Interviewer: The target is a retroviral Gag p24 C-terminal domain-containing protein from Sylvioidea.

Target sequence: MPTKDPRQSYITIKQSPSEPFLEFIDRLRGVVENQTEDQELQQRLILEVAQSNASDVCKRIILGLPVSSPPTLDLLIETCTKQVIMDPDEQWKWSGPRGQIAA

Starting nanobody, numbered sequentially: QVQLQESGGGLVQAGGSLRLSCAASGRTSGLKYMGWFRQAPGKEREFVATIRLKGGSTYYTDSVKGRFTISRDNAKNTVYLQMNSLKPDDTAVYYCAANRLLLEPPLSDVLYLYWGQGTQVTVSS

Designer: All structures and effects of sequence changes here are computed predictions, not measurements.

Interviewer: The first round changes the nanobody's glycine 30 to serine in CDR1, plus arginine 100 to asparagine and leucine 101 to valine in CDR3. Gly30 has no steady contact, Arg100 lies against the target's Arg29, and Leu101 against its Ile25 and Arg29. What's your verdict?

Designer: A predicted help, so this becomes the template, the design we build on. The pose shifts. Asn100 hydrogen-bonds to target Asp26, Val101 keeps the old packing and adds a backbone hydrogen bond to Gln43, and Ser30 grazes Arg29. Separating two positive charges plausibly helps, but no single change can take the credit.

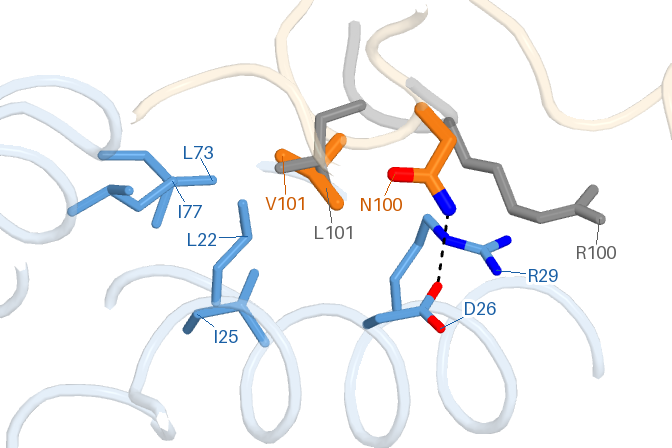
Leucine 101 to valine and arginine 100 to asparagine near target Ile25, Asp26 and Arg29, with old side chains gray, new ones orange and target residues blue. Throughout, dashed lines are the polar contacts of just the one model drawn; the text follows the consensus of the predictions, so the two can differ.

Interviewer: Does asparagine 99 to threonine hurt or help? This CDR3 residue has no steady target contact.

Designer: It hurts the prediction badly, leaving no reliable pose. The contacts don't explain why.

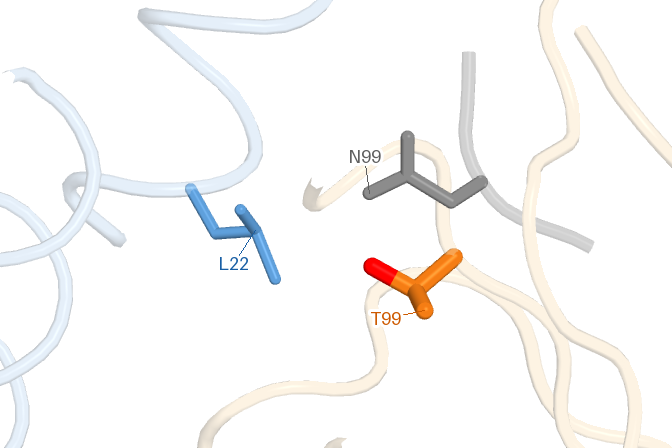
Asparagine 99 to threonine, with target Leu22.

Interviewer: Take asparagine 100 to arginine, valine 101 to leucine and leucine 113 to histidine. Asn100 bonds to target Asp26, Val101 meets Ile25, Arg29 and Gln43, and Leu113, also in CDR3, rests on Leu22 and Asp26. Would skipping this mean missing a better binder?

Designer: No, predicted binding falls steeply, with no dependable placement. Restoring the positive charge near target Arg29 could contribute, as could losing the leucine at 113.

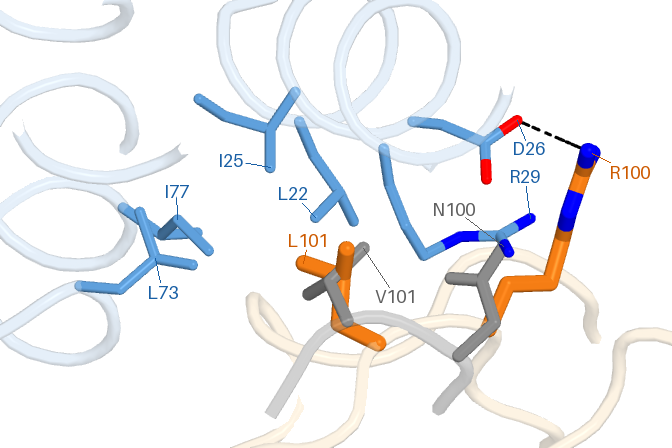
Valine 101 to leucine and asparagine 100 to arginine, near target Ile25, Asp26 and Arg29.

Interviewer: In CDR3, Leu102 sits against the target's Leu73 and Asp74. Does leucine 102 to lysine weaken binding?

Designer: Yes, severely in the prediction, and the pose becomes uncertain. In this template, a charged tip may be a poor partner for the target's greasy Leu73.

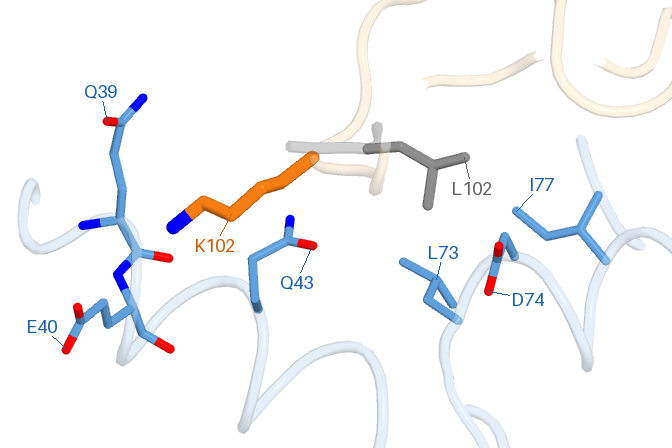
Leucine 102 to lysine, laid onto the earlier pose, near target Gln43, Leu73 and Asp74.

Interviewer: Does leucine 102 to valine, at that same contact, loosen the hold?

Designer: Yes, the modelled hold is much reduced, with no settled pose. Being hydrophobic apparently isn't enough; this arrangement may need leucine's reach and shape.

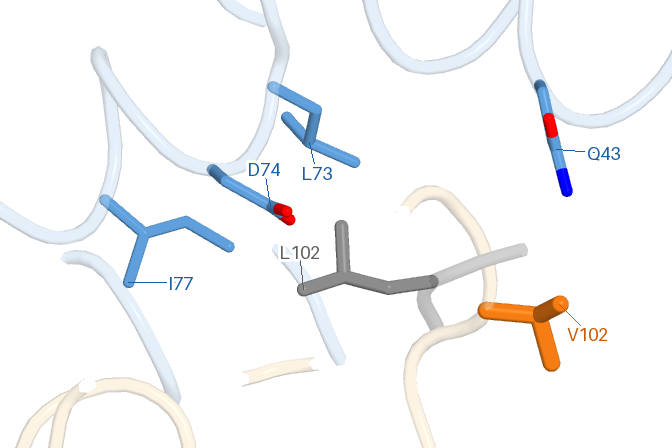
Leucine 102 to valine, near target Leu73 and Asp74.

Interviewer: Next come serine 30 to asparagine, leucine 111 to tyrosine and leucine 113 to asparagine. Ser30 grazes target Arg29, CDR3's Leu111 covers Asp74, Ile77 and Glu78, and Leu113 meets Leu22 and Asp26. Favourable or unfavourable?

Designer: Strongly unfavourable, as computed, and no convincing complex forms. Replacing two packing leucines is the likely trouble, though I can't divide the blame.

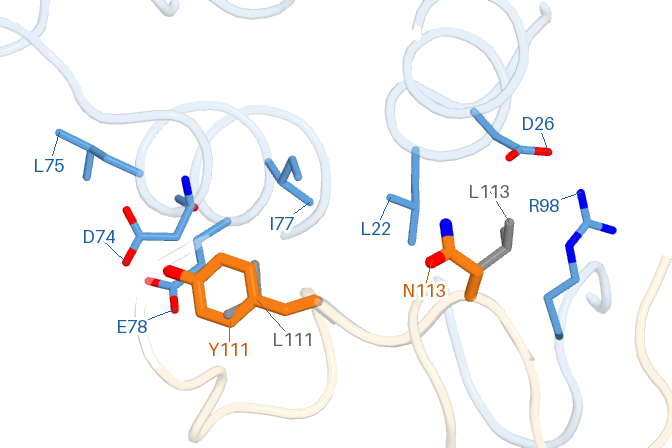
Leucine 111 to tyrosine and leucine 113 to asparagine, laid onto the earlier pose, near target Leu22, Asp26, Ile77 and Glu78.

Interviewer: What's your verdict on leucine 103 to proline? That CDR3 leucine leans on the target's Gln39 and Gln43.

Designer: A predicted hindrance, though milder than the other losses so far. The pose is unreliable. Proline shortens the side chain and restricts the backbone, and either might unsettle the loop.

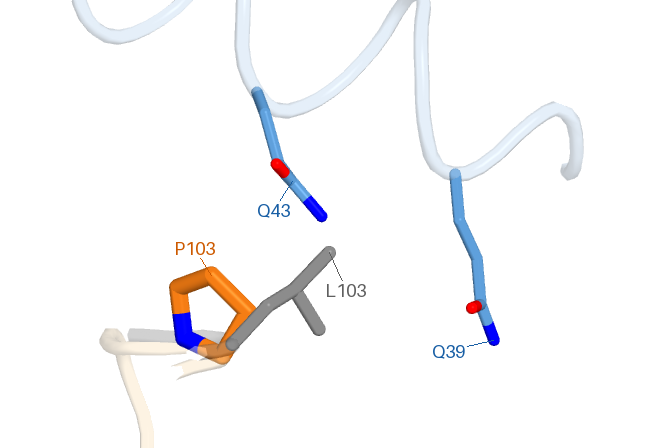
Leucine 103 to proline, with target Gln39 and Gln43.

Interviewer: Say whether leucine 111 to arginine hurts or helps, given that Leu111 lies over target Asp74, Ile77 and Glu78.

Designer: It's predicted to hurt greatly, and the nanobody finds no clear placement. The two acids look inviting for arginine, but compact packing against Ile77 probably matters more.

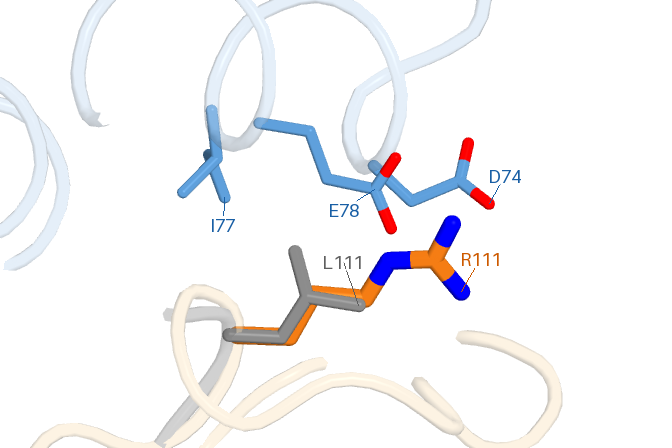
Leucine 111 to arginine, laid onto the earlier pose, with target Asp74, Ile77 and Glu78.

Interviewer: Consider serine 30 to asparagine, leucine 102 to aspartate and leucine 111 to phenylalanine. The old residues touch, respectively, target Arg29 lightly, Leu73 and Asp74, and the patch around Ile77. Would dropping this lose a better binder?

Designer: No, expected binding declines sharply, without a trustworthy pose. Aspartate might repel target Asp74, and phenylalanine might fit poorly, but neither is isolated here.

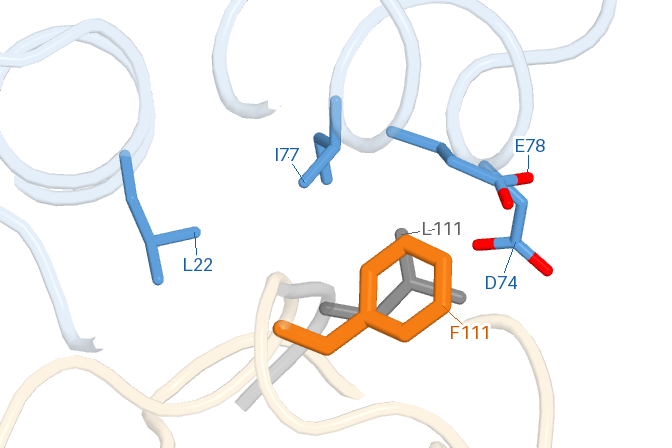
Leucine 111 to phenylalanine, near target Asp74, Ile77 and Glu78.

Interviewer: Do lysine 32 to arginine, aspartate 109 to isoleucine and leucine 111 to phenylalanine weaken binding? CDR1's Lys32 forms a salt bridge with target Glu33, CDR3's Asp109 has no steady contact, and Leu111 covers the Ile77 patch.

Designer: Yes, heavily, by prediction, and the placement is doubtful. Every variant with an aromatic ring at 111 has fared badly, which suggests a shape mismatch, but each carries other changes.

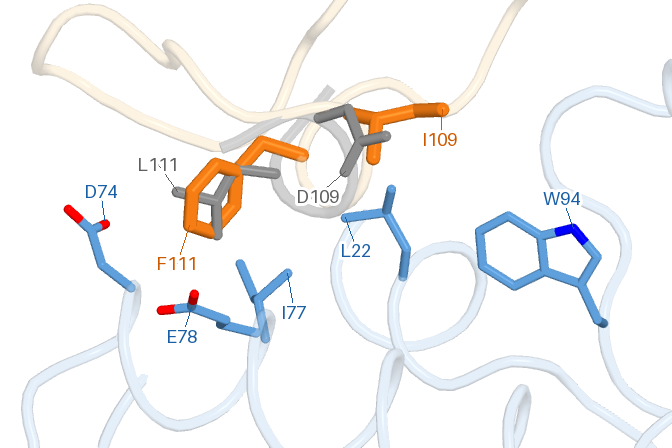
Leucine 111 to phenylalanine and aspartate 109 to isoleucine, near target Ile77, Glu78 and Trp94.

Interviewer: Pro105 in CDR3 makes no lasting target contact. Does proline 105 to arginine reduce the hold?

Designer: No, the predicted hold becomes far firmer, and this is the new template. The pose shifts, and Arg105 makes a backbone hydrogen bond to target Asp74. The nanobody's Leu102 leaves Leu73 and takes over the Gln43 backbone bond from Val101. Unlike proline, arginine has a backbone NH to donate, and its charge may suit this acidic region, although no salt bridge appears.

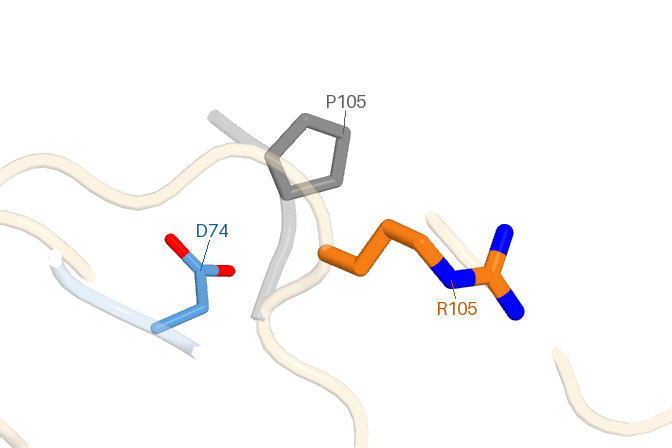
Proline 105 to arginine, with target Asp74.

Interviewer: On this template, is leucine 111 to arginine favourable or unfavourable? Leu111 still contacts target Asp74, Ile77 and Glu78.

Designer: Very unfavourable again in the prediction, with no credible pose. That strengthens the inference that this patch prefers leucine's packing to an opposite charge.

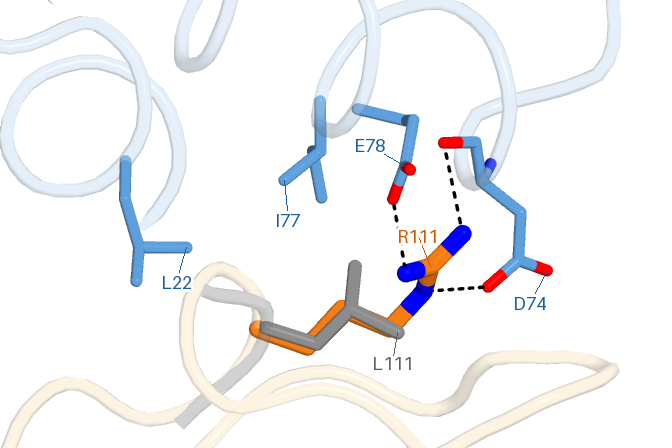
Leucine 111 to arginine, near target Asp74, Ile77 and Glu78.

Interviewer: And your verdict on leucine 113 to arginine, where the leucine rests on target Leu22 and Asp26?

Designer: A large predicted hindrance. Arg113 touches both residues and even forms a salt bridge with Asp26, while the nanobody's Leu102 loses its packing against Gln43. An exposed salt bridge may not repay the loss of a hydrophobic partner for target Leu22.

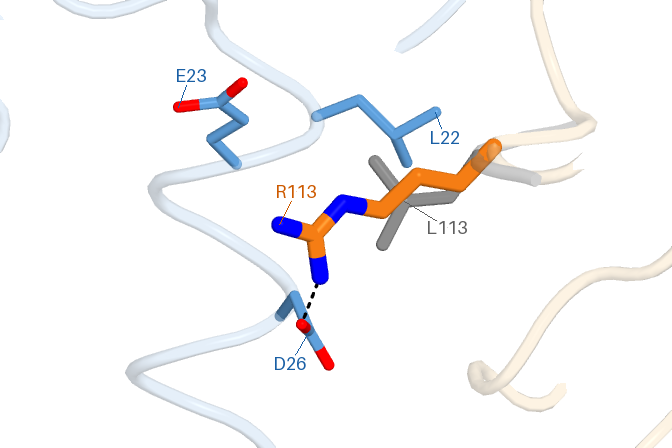
Leucine 113 to arginine, with target Leu22, Glu23 and Asp26.

Interviewer: Does leucine 113 to histidine, starting from those same leucine contacts, hurt or help?

Designer: It hurts computed binding substantially. His113 touches target Leu22 and hydrogen-bonds to Glu23, but leaves Asp26, and the nanobody's Leu102 loses its backbone bond to Gln43. Again, a polar contact seems a poor trade for leucine.

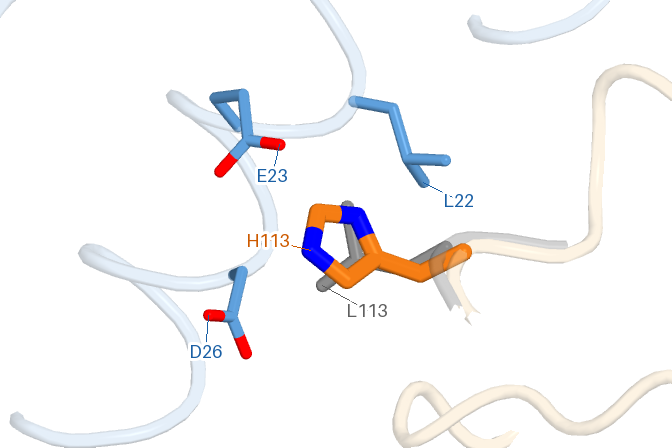
Leucine 113 to histidine, with target Leu22, Glu23 and Asp26.

Interviewer: Leu102 now lies against target Gln39 and Gln43, with a backbone bond to the latter. Would passing over leucine 102 to lysine mean missing a better binder?

Designer: No, it's predicted to bind about the same, so leucine stays. Lys102 keeps the bond and packing with Gln43. Lysine was costly when this position faced Leu73; these more polar surroundings probably tolerate it.

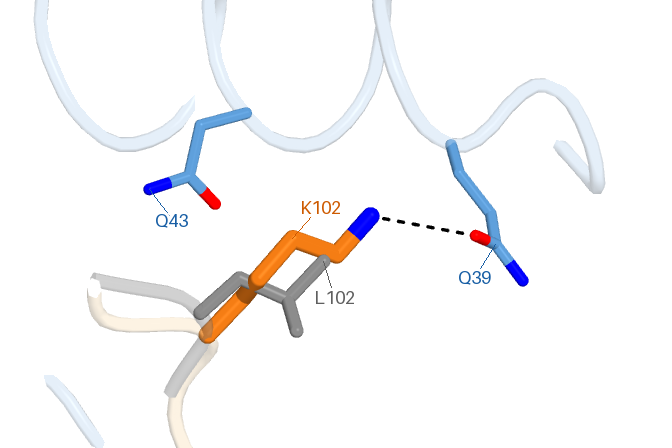
Leucine 102 to lysine, with target Gln39 and Gln43.

Interviewer: Does serine 30 to asparagine alone weaken binding? Ser30 just brushes target Arg29.

Designer: No, predicted binding looks unaffected, and serine stays. Asn30 makes fuller contact with Arg29 for no clear gain, suggesting a peripheral position.

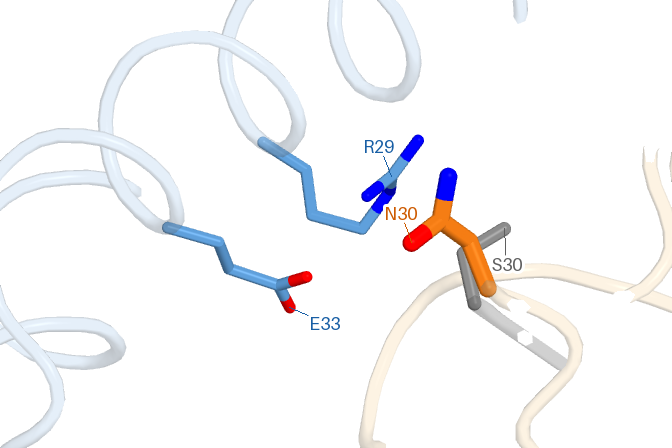
Serine 30 to asparagine, with target Arg29 and Glu33.

Interviewer: Arg105 bonds through its backbone to target Asp74. Does arginine 105 to phenylalanine loosen the hold?

Designer: Yes, the expected hold is far weaker, and the pose is uncertain. Phenylalanine also has a backbone NH, so merely removing proline seems insufficient. Arginine's charge or flexibility probably matters too.

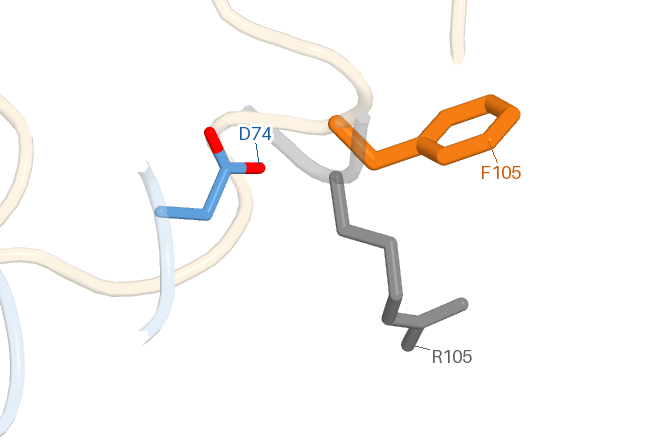
Arginine 105 to phenylalanine, with target Asp74.

Interviewer: Asn99 still has no steady target contact. Is asparagine 99 to threonine favourable or unfavourable on this template?

Designer: Favourable in the prediction, and it's carried forward. Thr99 has no steady contact either. Elsewhere, the nanobody's Arg52 gains a hydrogen bond to target Gln39, Ser108 meets Glu78, and Val101 trades Arg29 for Ile25. The effect is presumably indirect, through loop shape, which might explain why it hurt before Arg105 was present.

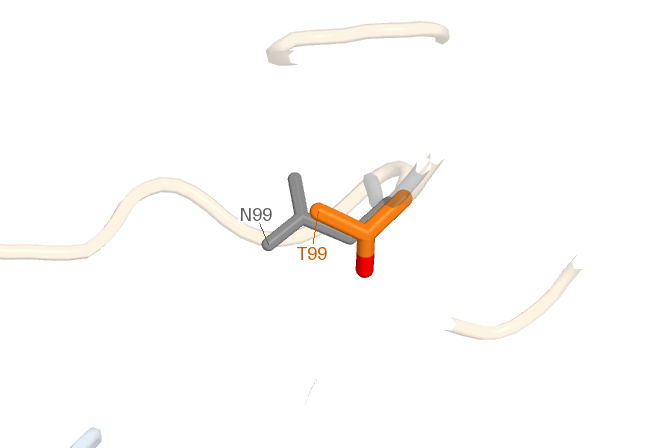
Asparagine 99 to threonine, with no target residue close enough to be drawn.

Interviewer: Which design is best overall?

Designer: That one, carrying Ser30, Thr99, Asn100, Val101 and Arg105. Its interface is confidently modelled, and its predicted binding is far better than the start's.

Final sequence: QVQLQESGGGLVQAGGSLRLSCAASGRTSSLKYMGWFRQAPGKEREFVATIRLKGGSTYYTDSVKGRFTISRDNAKNTVYLQMNSLKPDDTAVYYCAATNVLLERPLSDVLYLYWGQGTQVTVSS

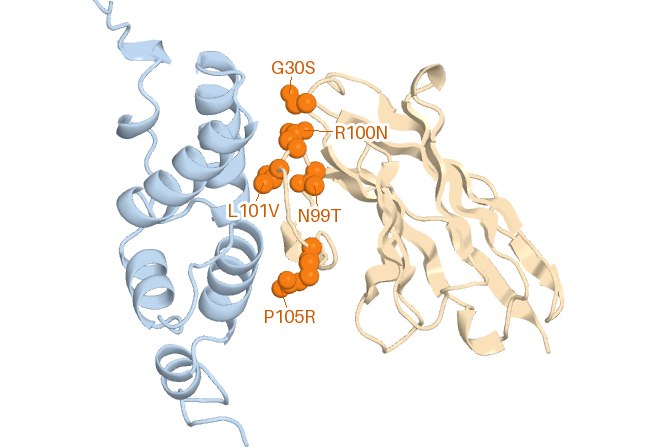
The final complex, with the target pale blue, the nanobody pale orange and side chains that differ from the start as orange spheres.

Interviewer: So what does this target want from a binder?

Designer: The predictions favor a CDR3 that lays aliphatic side chains across its helices: Val101 on target Ile25 and Leu73, Leu111 on Ile77, and Leu113 on Leu22. Around those, they favor neutral, polar Asn100 bonding to target Asp26, and Arg105 with its backbone bond to Asp74. The nanobody's Lys32 and Arg52 add polar links to target Glu33 and Gln39, though their value isn't isolated. Position 102 bonds through its backbone to target Gln43 and accepts leucine or lysine once Arg105 is present, the setting in which Thr99 also helps.

They disfavor trading the leucines at 111 and 113 for charged or polar residues, even beside target acids, along with proline at 103 and proline or phenylalanine at 105. Aromatics at 111 and arginine at 100 are suspect, but only from combined changes.